The target is the transcription repressor NadR from Synergistota.

Target sequence: MGREERLNGLLEALESSEEPLSGGALAERLGVSRQAIVQDVATLRGRGVPVVAMSRGYRVDRSQDRPRRVMAVCHQAEQLYDELDLIVSLGGRVVDVFIDHPIYGEIRGNVDVSTGEEVRRFMTLMETTGRRPLLGLSGGFHLHTVEADSEELLDGIEEGLRQSGFLARF

Starting nanobody, numbered sequentially along the chain: EVQLVESGGGLVQPGRSLTLSCAASGFTIDYADMGWYRQAPGKQRELVAAINLLGTTYADSVKGRFTISRDNAKNSIYLQMNSLRPEDTALYYCARPYGPSPNAFTVWGQGTQVTVSS

A model of the two together, with the target as the first chain:
């Protein structure tokens, strides 16, 4: 199977599925390694395809045209739930989290939560795997890409974060 | 929608005990900051007790007499009030603040009245 044929098959699989597809499922379907799927996803992203990597696998993000804003926040790890819950309760989707690491530069992870239930599942996953939030690597400072249906909703989310003491001060 | 419903208030004699309950809906209390506040007539609302992932805190005036707790299975928090005094008379509120700021966005319950008198 040629490279272009494999990339087209990957894109077709992702576009036809309403649920995320795991790297393992995609690897098996396309007859390649999981590492090859990671590289193929990066290739698709380089071509402008909005592929999102998340805990359950990969999907194409159909919400790419909604307003987005990067919001800088600072808080302790035990306040992570309150921060995420506030954002989603005000109508936001938390797309990702990233920090500026002094050695490695930007470190980014996908979050992709839009509801309180999704936030709870995200917190449970972090707790059960023993993994620490990225904010611990930067003294509590981190950034989110936040998506919402309008700039007005994004304004309200940012104001809510400010009022609650979550916004980073510069 | 986040809602908090308090119960358990009432009229009690000095020295007696009372347990307040707050049932939460629309969020999971497991990870949330939660607290009890009170407001006596003519006074500002004040923190009584708070609970989060790190533990509990209490106002000096109630330390040793009041205990905040939570039951994650019932999505509820409680305030056990022992050795009640007339100065504990107030409207008691359950609260869910969304951050560390004193001005943090906060969801409040409707309040439950506690009256301590002979």
């Amino acid at each position: 199977m040629g490279r272009e044929e494999r990339l087209n098959g990957l894109l077709e699989a992702l576009e036809s599925s309403e649920e995320p597809l795991s790297g393992g499922a995609l690897a098996e379907r396309l007859g390649v390694s999981r590492q090859a799927i990671v590289q193929d996803v990066a290739t698709l992203r380089g071509r402008g395809v909005p592929v999102v990597a998340m805990s359950r696998g990969y999907r194409v993000d159909r919400s790419q045209d909604r307003p987005r804003r990067v919001m800088a926040v600072c808080h302790q790890a035990e306040q992570l739930y309150d921060e995420l819950d506030l954002i989603v309760s005000l109508g936001g989707r938390v797309v990702d989290v990233f920090i500026d690491h002094p050695i490695y530069g930007e470190i980014r992870g996908n979050v992709d939560v839009s509801t309180g239930e999704e936030v709870r599942r995200f917190m449970t996953l972090m707790e059960t795997t023993g993994r620490r939030p990225l904010l611990g690597l930067s003294g509590g400072f981190h950034l989110h890409t936040v998506e919402a249906d309008s700039e007005e909703l994004l304004d309200g989310i940012e104001e809510g974060l400010r009022q609650s003491g979550f916004l980073a001060r510069f | 929608e986040v809602q908090l419903v308090e119960s358990g208030g009432g009229l009690v004699q000095p020295g007696r005990s009372l347990t307040l309950s707050c049932a939460a809906s629309g969020f999971t209390i497991d990870y949330a900051d939660m607290g009890w506040y009170r407001q006596a007539p003519g006074k500002q609302r004040e923190l009584v007790a708070a609970i989060n992932l790190l533990g509990t805190t209490y106002a000096d005036s109630v330390k040793g007499r009041f205990t905040i707790s939570r039951d994650n299975a019932k999505n509820s928090i409680y305030l056990q009030m022992n050795s009640l005094r007339p100065e504990d008379t107030a409207l008691y509120y359950c609260a869910r603040p969304y951050g560390p700021s004193p001005n943090a966005f906060t969801v409040w319950g409707q309040g439950t009245q506690v009256t301590v008198s002979s």

Every structure and every effect on binding described here is a computer prediction, not a measurement.

## Variant 1: Y31→F and P97→I

Y31→F in CDR1 and P97→I in CDR3 together come out ahead of the starting design in the prediction. Without its hydroxyl, residue 31 gives up a hydrogen bond to the target's E127, but the ring still rests on Y81 and M123, nonpolar surfaces that suit phenylalanine. Residue 97 only grazes the target's D82 in either form, while nearby CDR3 contacts shift. Neither edit can be credited alone. Both are kept in the parent, the design on which further edits are made.

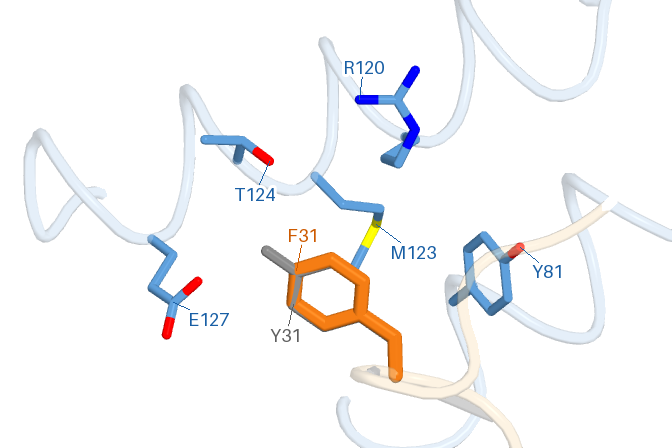
Y31→F beside the target's Y81, M123 and E127, with the old side chain gray, the new one orange and target residues blue. In every panel, a dashed line is a polar contact in that particular model; the discussion ignores those that don't recur across predictions.

## Variant 2: D33→N and N103→F

With D33→N and N103→F, the design comes out far behind in the prediction and has no reliable pose. The first edit removes a negative charge near the target's D82, which ought to help. The second puts a bulky ring where an amide lay against the target's Q163 and bonded to S164. That makes N103→F the likelier culprit, though the pair does not establish it.

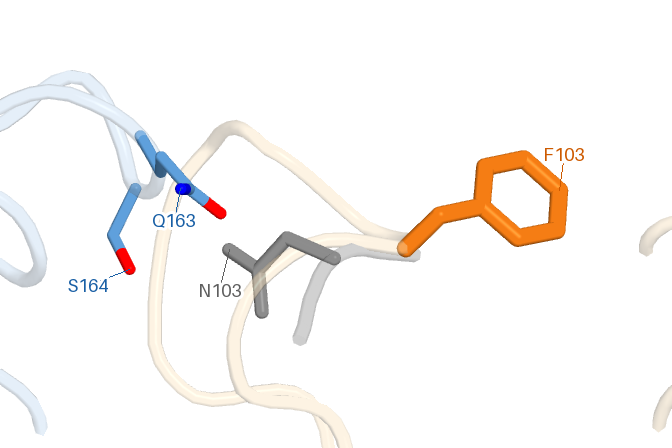
N103→F, laid onto the parent's pose, with the target's Q163 and S164.

## Variant 3: A32→R and R96→T

Pairing A32→R with R96→T leaves the nanobody far behind in the prediction. In the parent, the small A32 sits against the target's Y81, and R96 forms salt bridges with the target's D82 and D85. The variant cannot be placed with confidence, perhaps through crowding at 32, lost charge pairing at 96, or both.

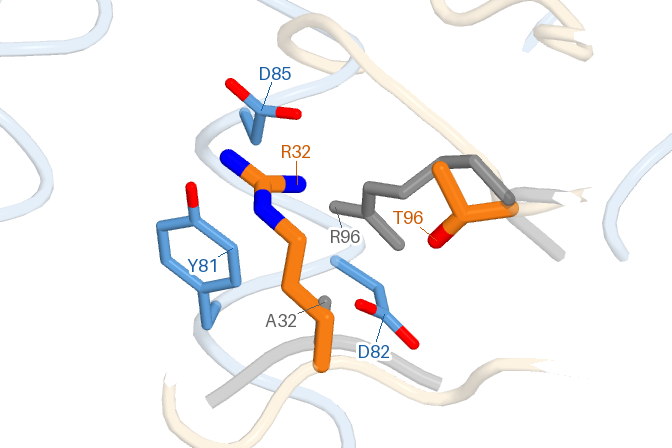
A32→R and R96→T, overlaid on the parent's pose, with the target's Y81, D82 and D85.

## Variant 4: Y98→S

Y98→S, a single edit in CDR3, comes out far behind in the prediction. The parent's tyrosine lies across the target's D82 and L86 and hydrogen-bonds to D85. Serine keeps a hydroxyl but is probably too short to cover this surface, and no dependable binding mode emerges.

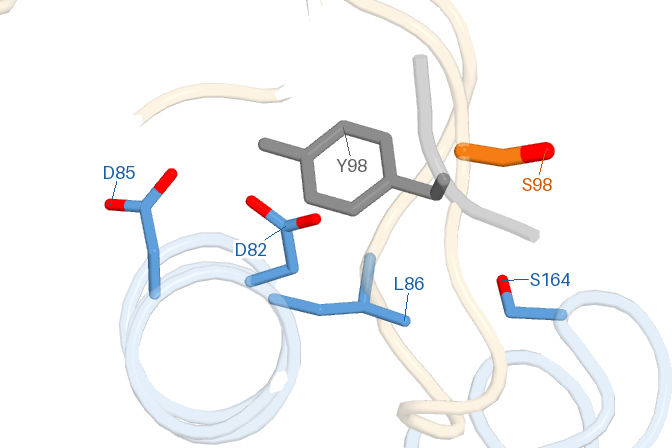
Y98→S, laid onto the parent's pose, with the target's D82, D85 and L86.

## Variant 5: Y98→N

The prediction puts Y98→N far behind as well, with its position on the target uncertain. Asparagine can form hydrogen bonds but offers no broad nonpolar face to the target's L86. Polarity alone appears unable to replace the tyrosine.

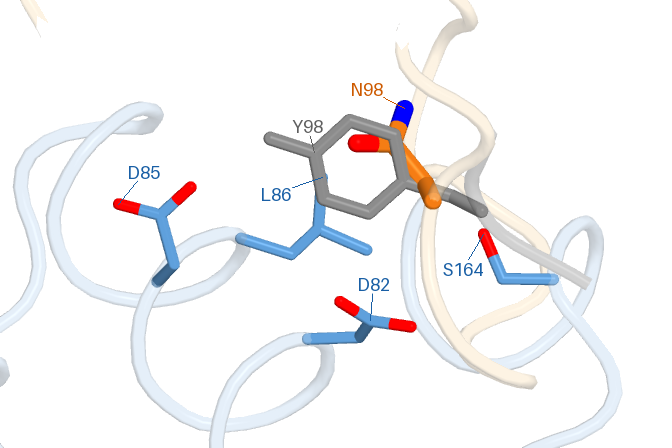
Y98→N, superposed on the parent's pose, near the target's D82, D85 and L86.

## Variant 6: G99→L

G99→L falls far behind the parent in the prediction and yields no trustworthy pose. The glycine only brushes the target's S164 and F166, so lost contacts explain little. There may be no room for a side chain, or CDR3 may need a backbone shape that glycine adopts most easily.

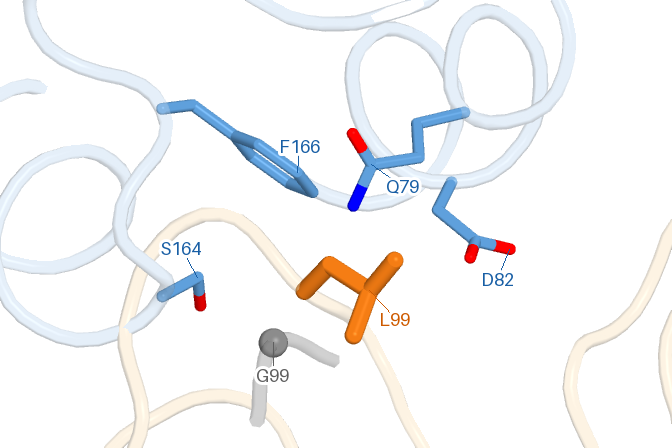
G99→L, set onto the parent's pose, among the target's Q79, D82, S164 and F166.

## Variant 7: Y98→V and F105→S

Combined, Y98→V and F105→S come out far behind in the prediction. Both of the parent's rings meet the target's L86, and F105 also reaches its L90, G160 and Q163. Short valine and polar serine presumably strip away much of this packing, and the nanobody finds no clear placement.

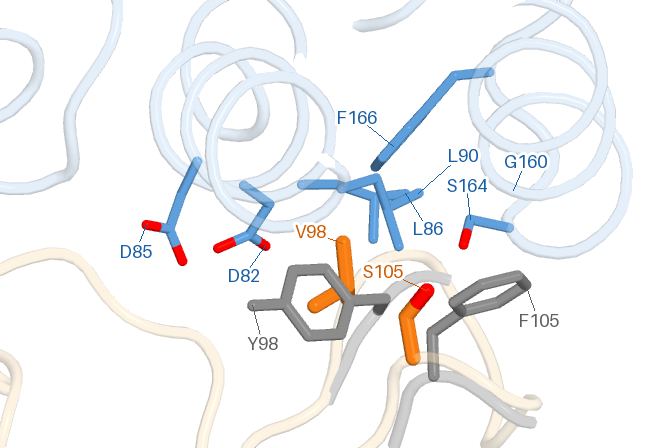
Y98→V and F105→S, laid onto the parent's pose, with the target's D85, L86, L90 and G160.

## Variant 8: Y98→P

With Y98→P, the design lands far behind in the prediction, again without a credible pose. Proline cannot span the target's D82, D85 and L86 as tyrosine does. It also restricts the backbone, which may distort the loop.

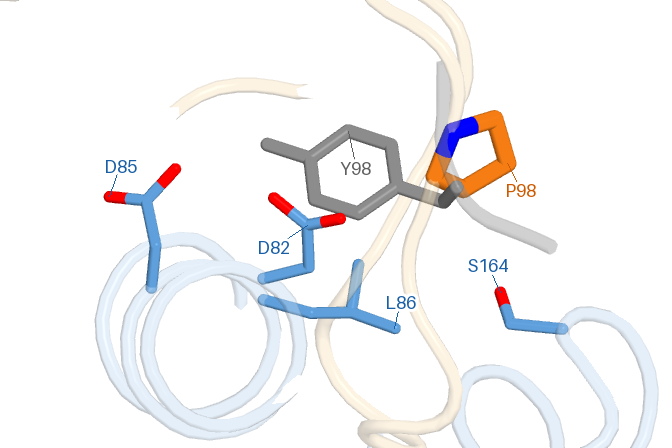
Y98→P, overlaid on the parent's pose, beside the target's D82, D85 and L86.

## Variant 9: F31→V and G99→W

The variant carrying F31→V and G99→W comes out far behind in the prediction, its binding geometry unresolved. Valine removes the ring that covers the target's Y81 and M123, while tryptophan adds bulk where leucine was not tolerated. G99→W might account for the whole loss, so the cost of F31→V is unknown.

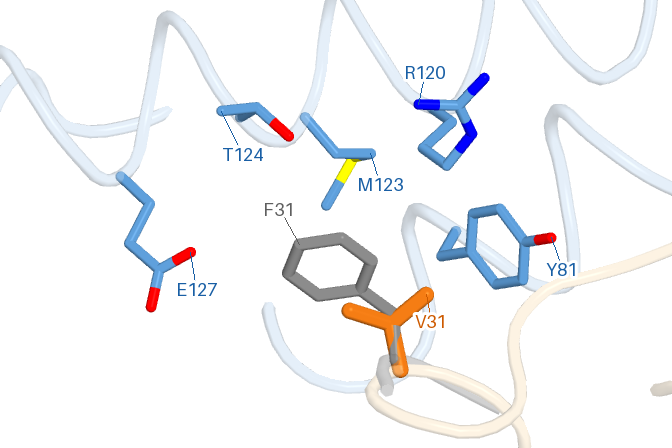
F31→V, laid onto the parent's pose, with the target's Y81, R120 and M123.

## Variant 10: F105→D

On its own, F105→D puts the design far behind in the prediction and leaves its pose in doubt. A carboxylate replaces the ring that lay on the target's L86, L90, G160 and Q163. Burying a charge against leucines is costly, which suggests that this position needs a nonpolar side chain.

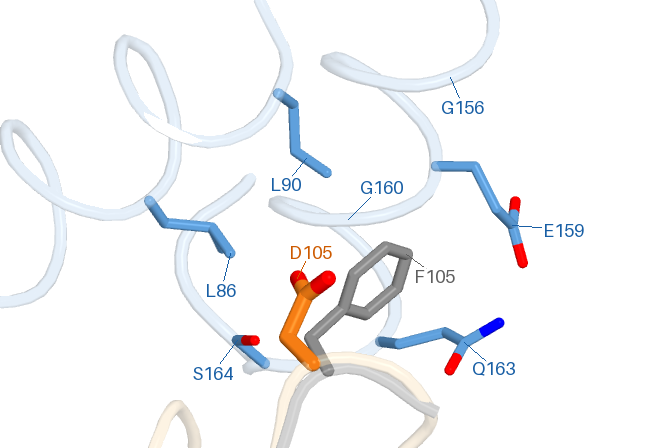
F105→D, set onto the parent's pose, with the target's L86, L90, G160 and Q163.

## Variant 11: F27→Y

F27→Y in CDR1 comes out about level with the parent in the prediction. Phenylalanine scarcely reaches the target's Y81, whereas tyrosine hydrogen-bonds to both Y81 and D85 and leans on the latter. Other contacts come and go, with the binder's A32 losing its packing against Y81. These shifts, or the cost of stripping water from the hydroxyl, may cancel the new bonds. The edit is not kept.

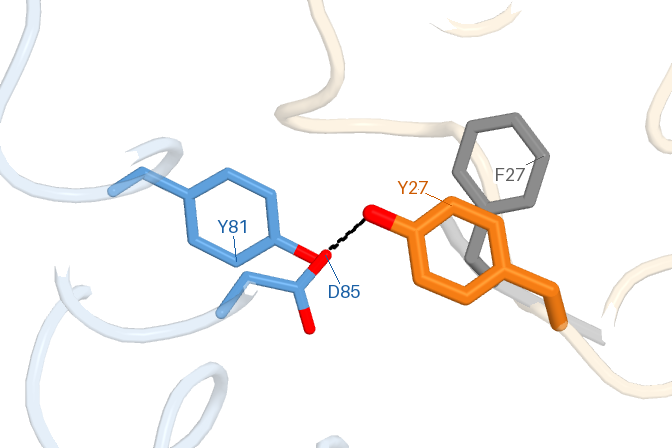
F27→Y with the target's Y81 and D85.

## Variant 12: D33→T

D33→T in CDR1 comes out far ahead in the prediction. Aspartate held a negative charge close to the target's D82, while neutral threonine hydrogen-bonds to that residue through both side chain and backbone. The likely gain is a repulsion turned into an attraction. D33→N also removed the charge, but asparagine may fit less well, or N103→F may have masked any benefit. T33 joins the parent.

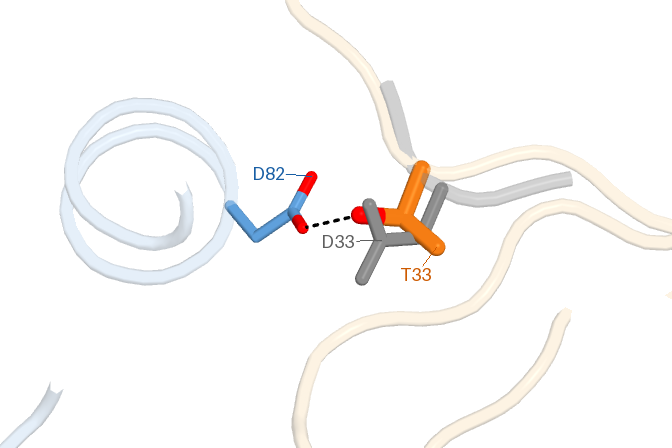
D33→T next to the target's D82.

## Variant 13: F105→I

The prediction places F105→I ahead of the parent. Isoleucine preserves the contact with the target's L86 and a backbone hydrogen bond to S164, and it also fits against G160 and Q163. Phenylalanine reaches those two in some models of the parent, so the contacts explain the gain only partly. A compact, branched hydrocarbon may simply fit this patch better. I105 is carried forward.

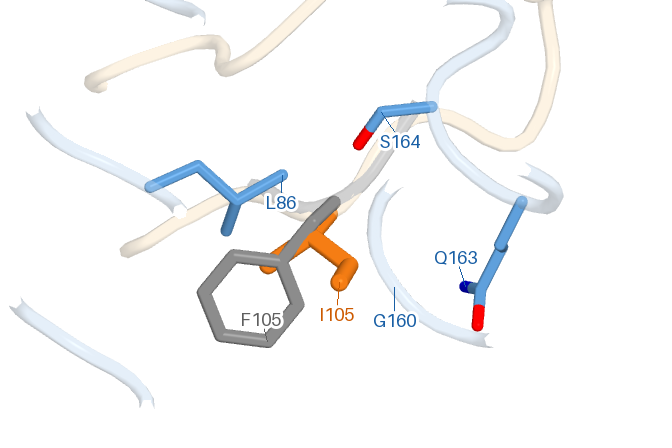
F105→I with the target's L86, G160, Q163 and S164.

## Variant 14: T28→F and Y98→R

Together, T28→F and Y98→R come out far behind in the prediction. Residue 28 rests on the target's R120 before and after. R98 still touches the target's L86 and gains a salt bridge to D85 and a hydrogen bond to S89, but loses the backbone bond to S164. The binder's R96 also loses its salt bridge to the target's D82.

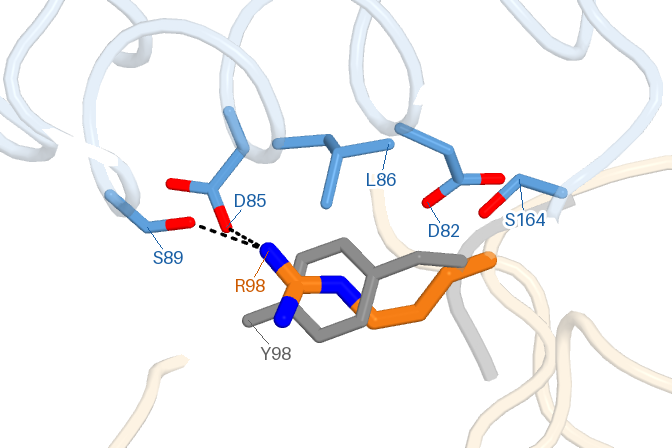
Y98→R in the paired variant, with the target's D82, D85, L86, S89 and S164.

## Variant 15: Y98→R

Y98→R alone also finishes far behind in the prediction, so T28→F is not needed to explain the previous loss. The arginine makes the same contacts, and R96 again parts from the target's D82. In addition, the binder's N103 loses its bond to the target's Q163, and I105 leaves L86. A second arginine may compete with R96 for the acidic patch and displace the loop, so that the new salt bridge costs more than it brings.

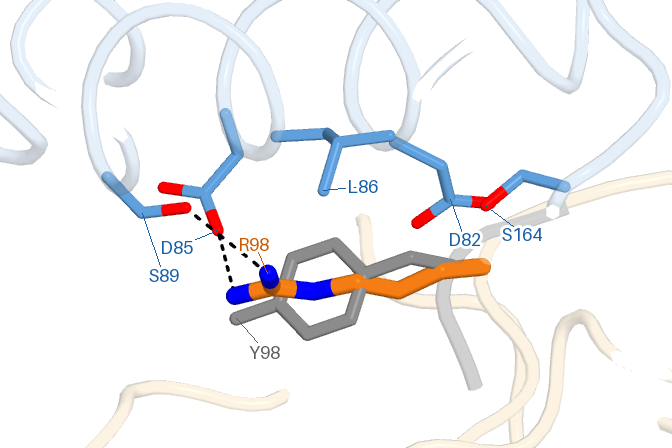
Y98→R alone, with the target's D82, D85, L86, S89 and S164.

## Variant 16: L53→N and L54→G

With L53→N and L54→G in CDR2, the design comes out ahead in the prediction. Both leucines pressed on the target's E78, which their replacements hardly reach. No new contact explains the gain, though withdrawing greasy side chains may leave the glutamate better hydrated. Both edits are kept, their separate effects unknown.

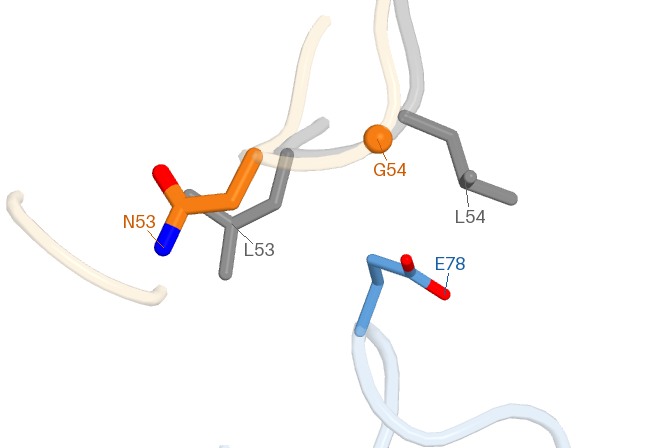
L53→N and L54→G beside the target's E78.

## The resulting design

Variant 16 is the best overall and comes out far ahead of the start in the prediction. It carries Y31→F, D33→T, L53→N, L54→G, P97→I and F105→I.

Final sequence: EVQLVESGGGLVQPGRSLTLSCAASGFTIDFATMGWYRQAPGKQRELVAAINNGGTTYADSVKGRFTISRDNAKNSIYLQMNSLRPEDTALYYCARIYGPSPNAITVWGQGTQVTVSS

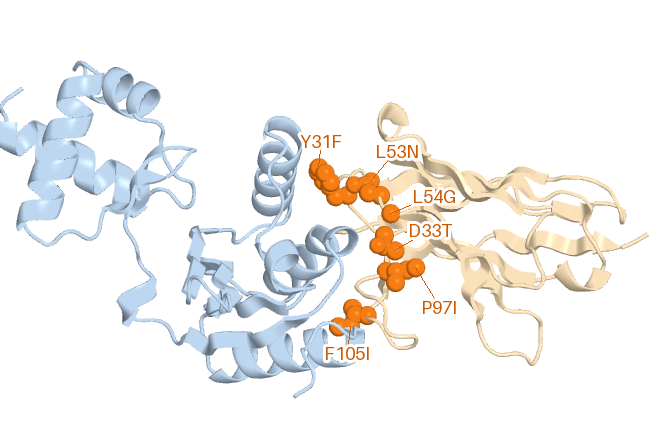
The whole final complex, with the target pale blue, the binder pale orange and side chains that differ from the start as orange spheres.

The predictions favor a binder that meets the target's acidic D82 and D85 with arginine at 96, and D82 with a small, neutral hydrogen-bond donor, threonine, at 33. Around this polar center they favor nonpolar packing: phenylalanine at 31 and alanine at 32 on the target's Y81, with the ring extending to M123, and tyrosine at 98 and isoleucine at 105 on its L86. No replacement tried at 98 is tolerated. Glycine is preferred at 99, within a CDR3 that lays P100 on the target's Q79, G165 and F166 and bonds to Q163 and S164 largely through backbone groups. In CDR2, asparagine and glycine are jointly preferred over leucines near the target's E78.

The predictions disfavor negative charge at binder positions 33 and 105, bulk at 99, and a new salt bridge at 98 that comes at the expense of the loop's existing contacts.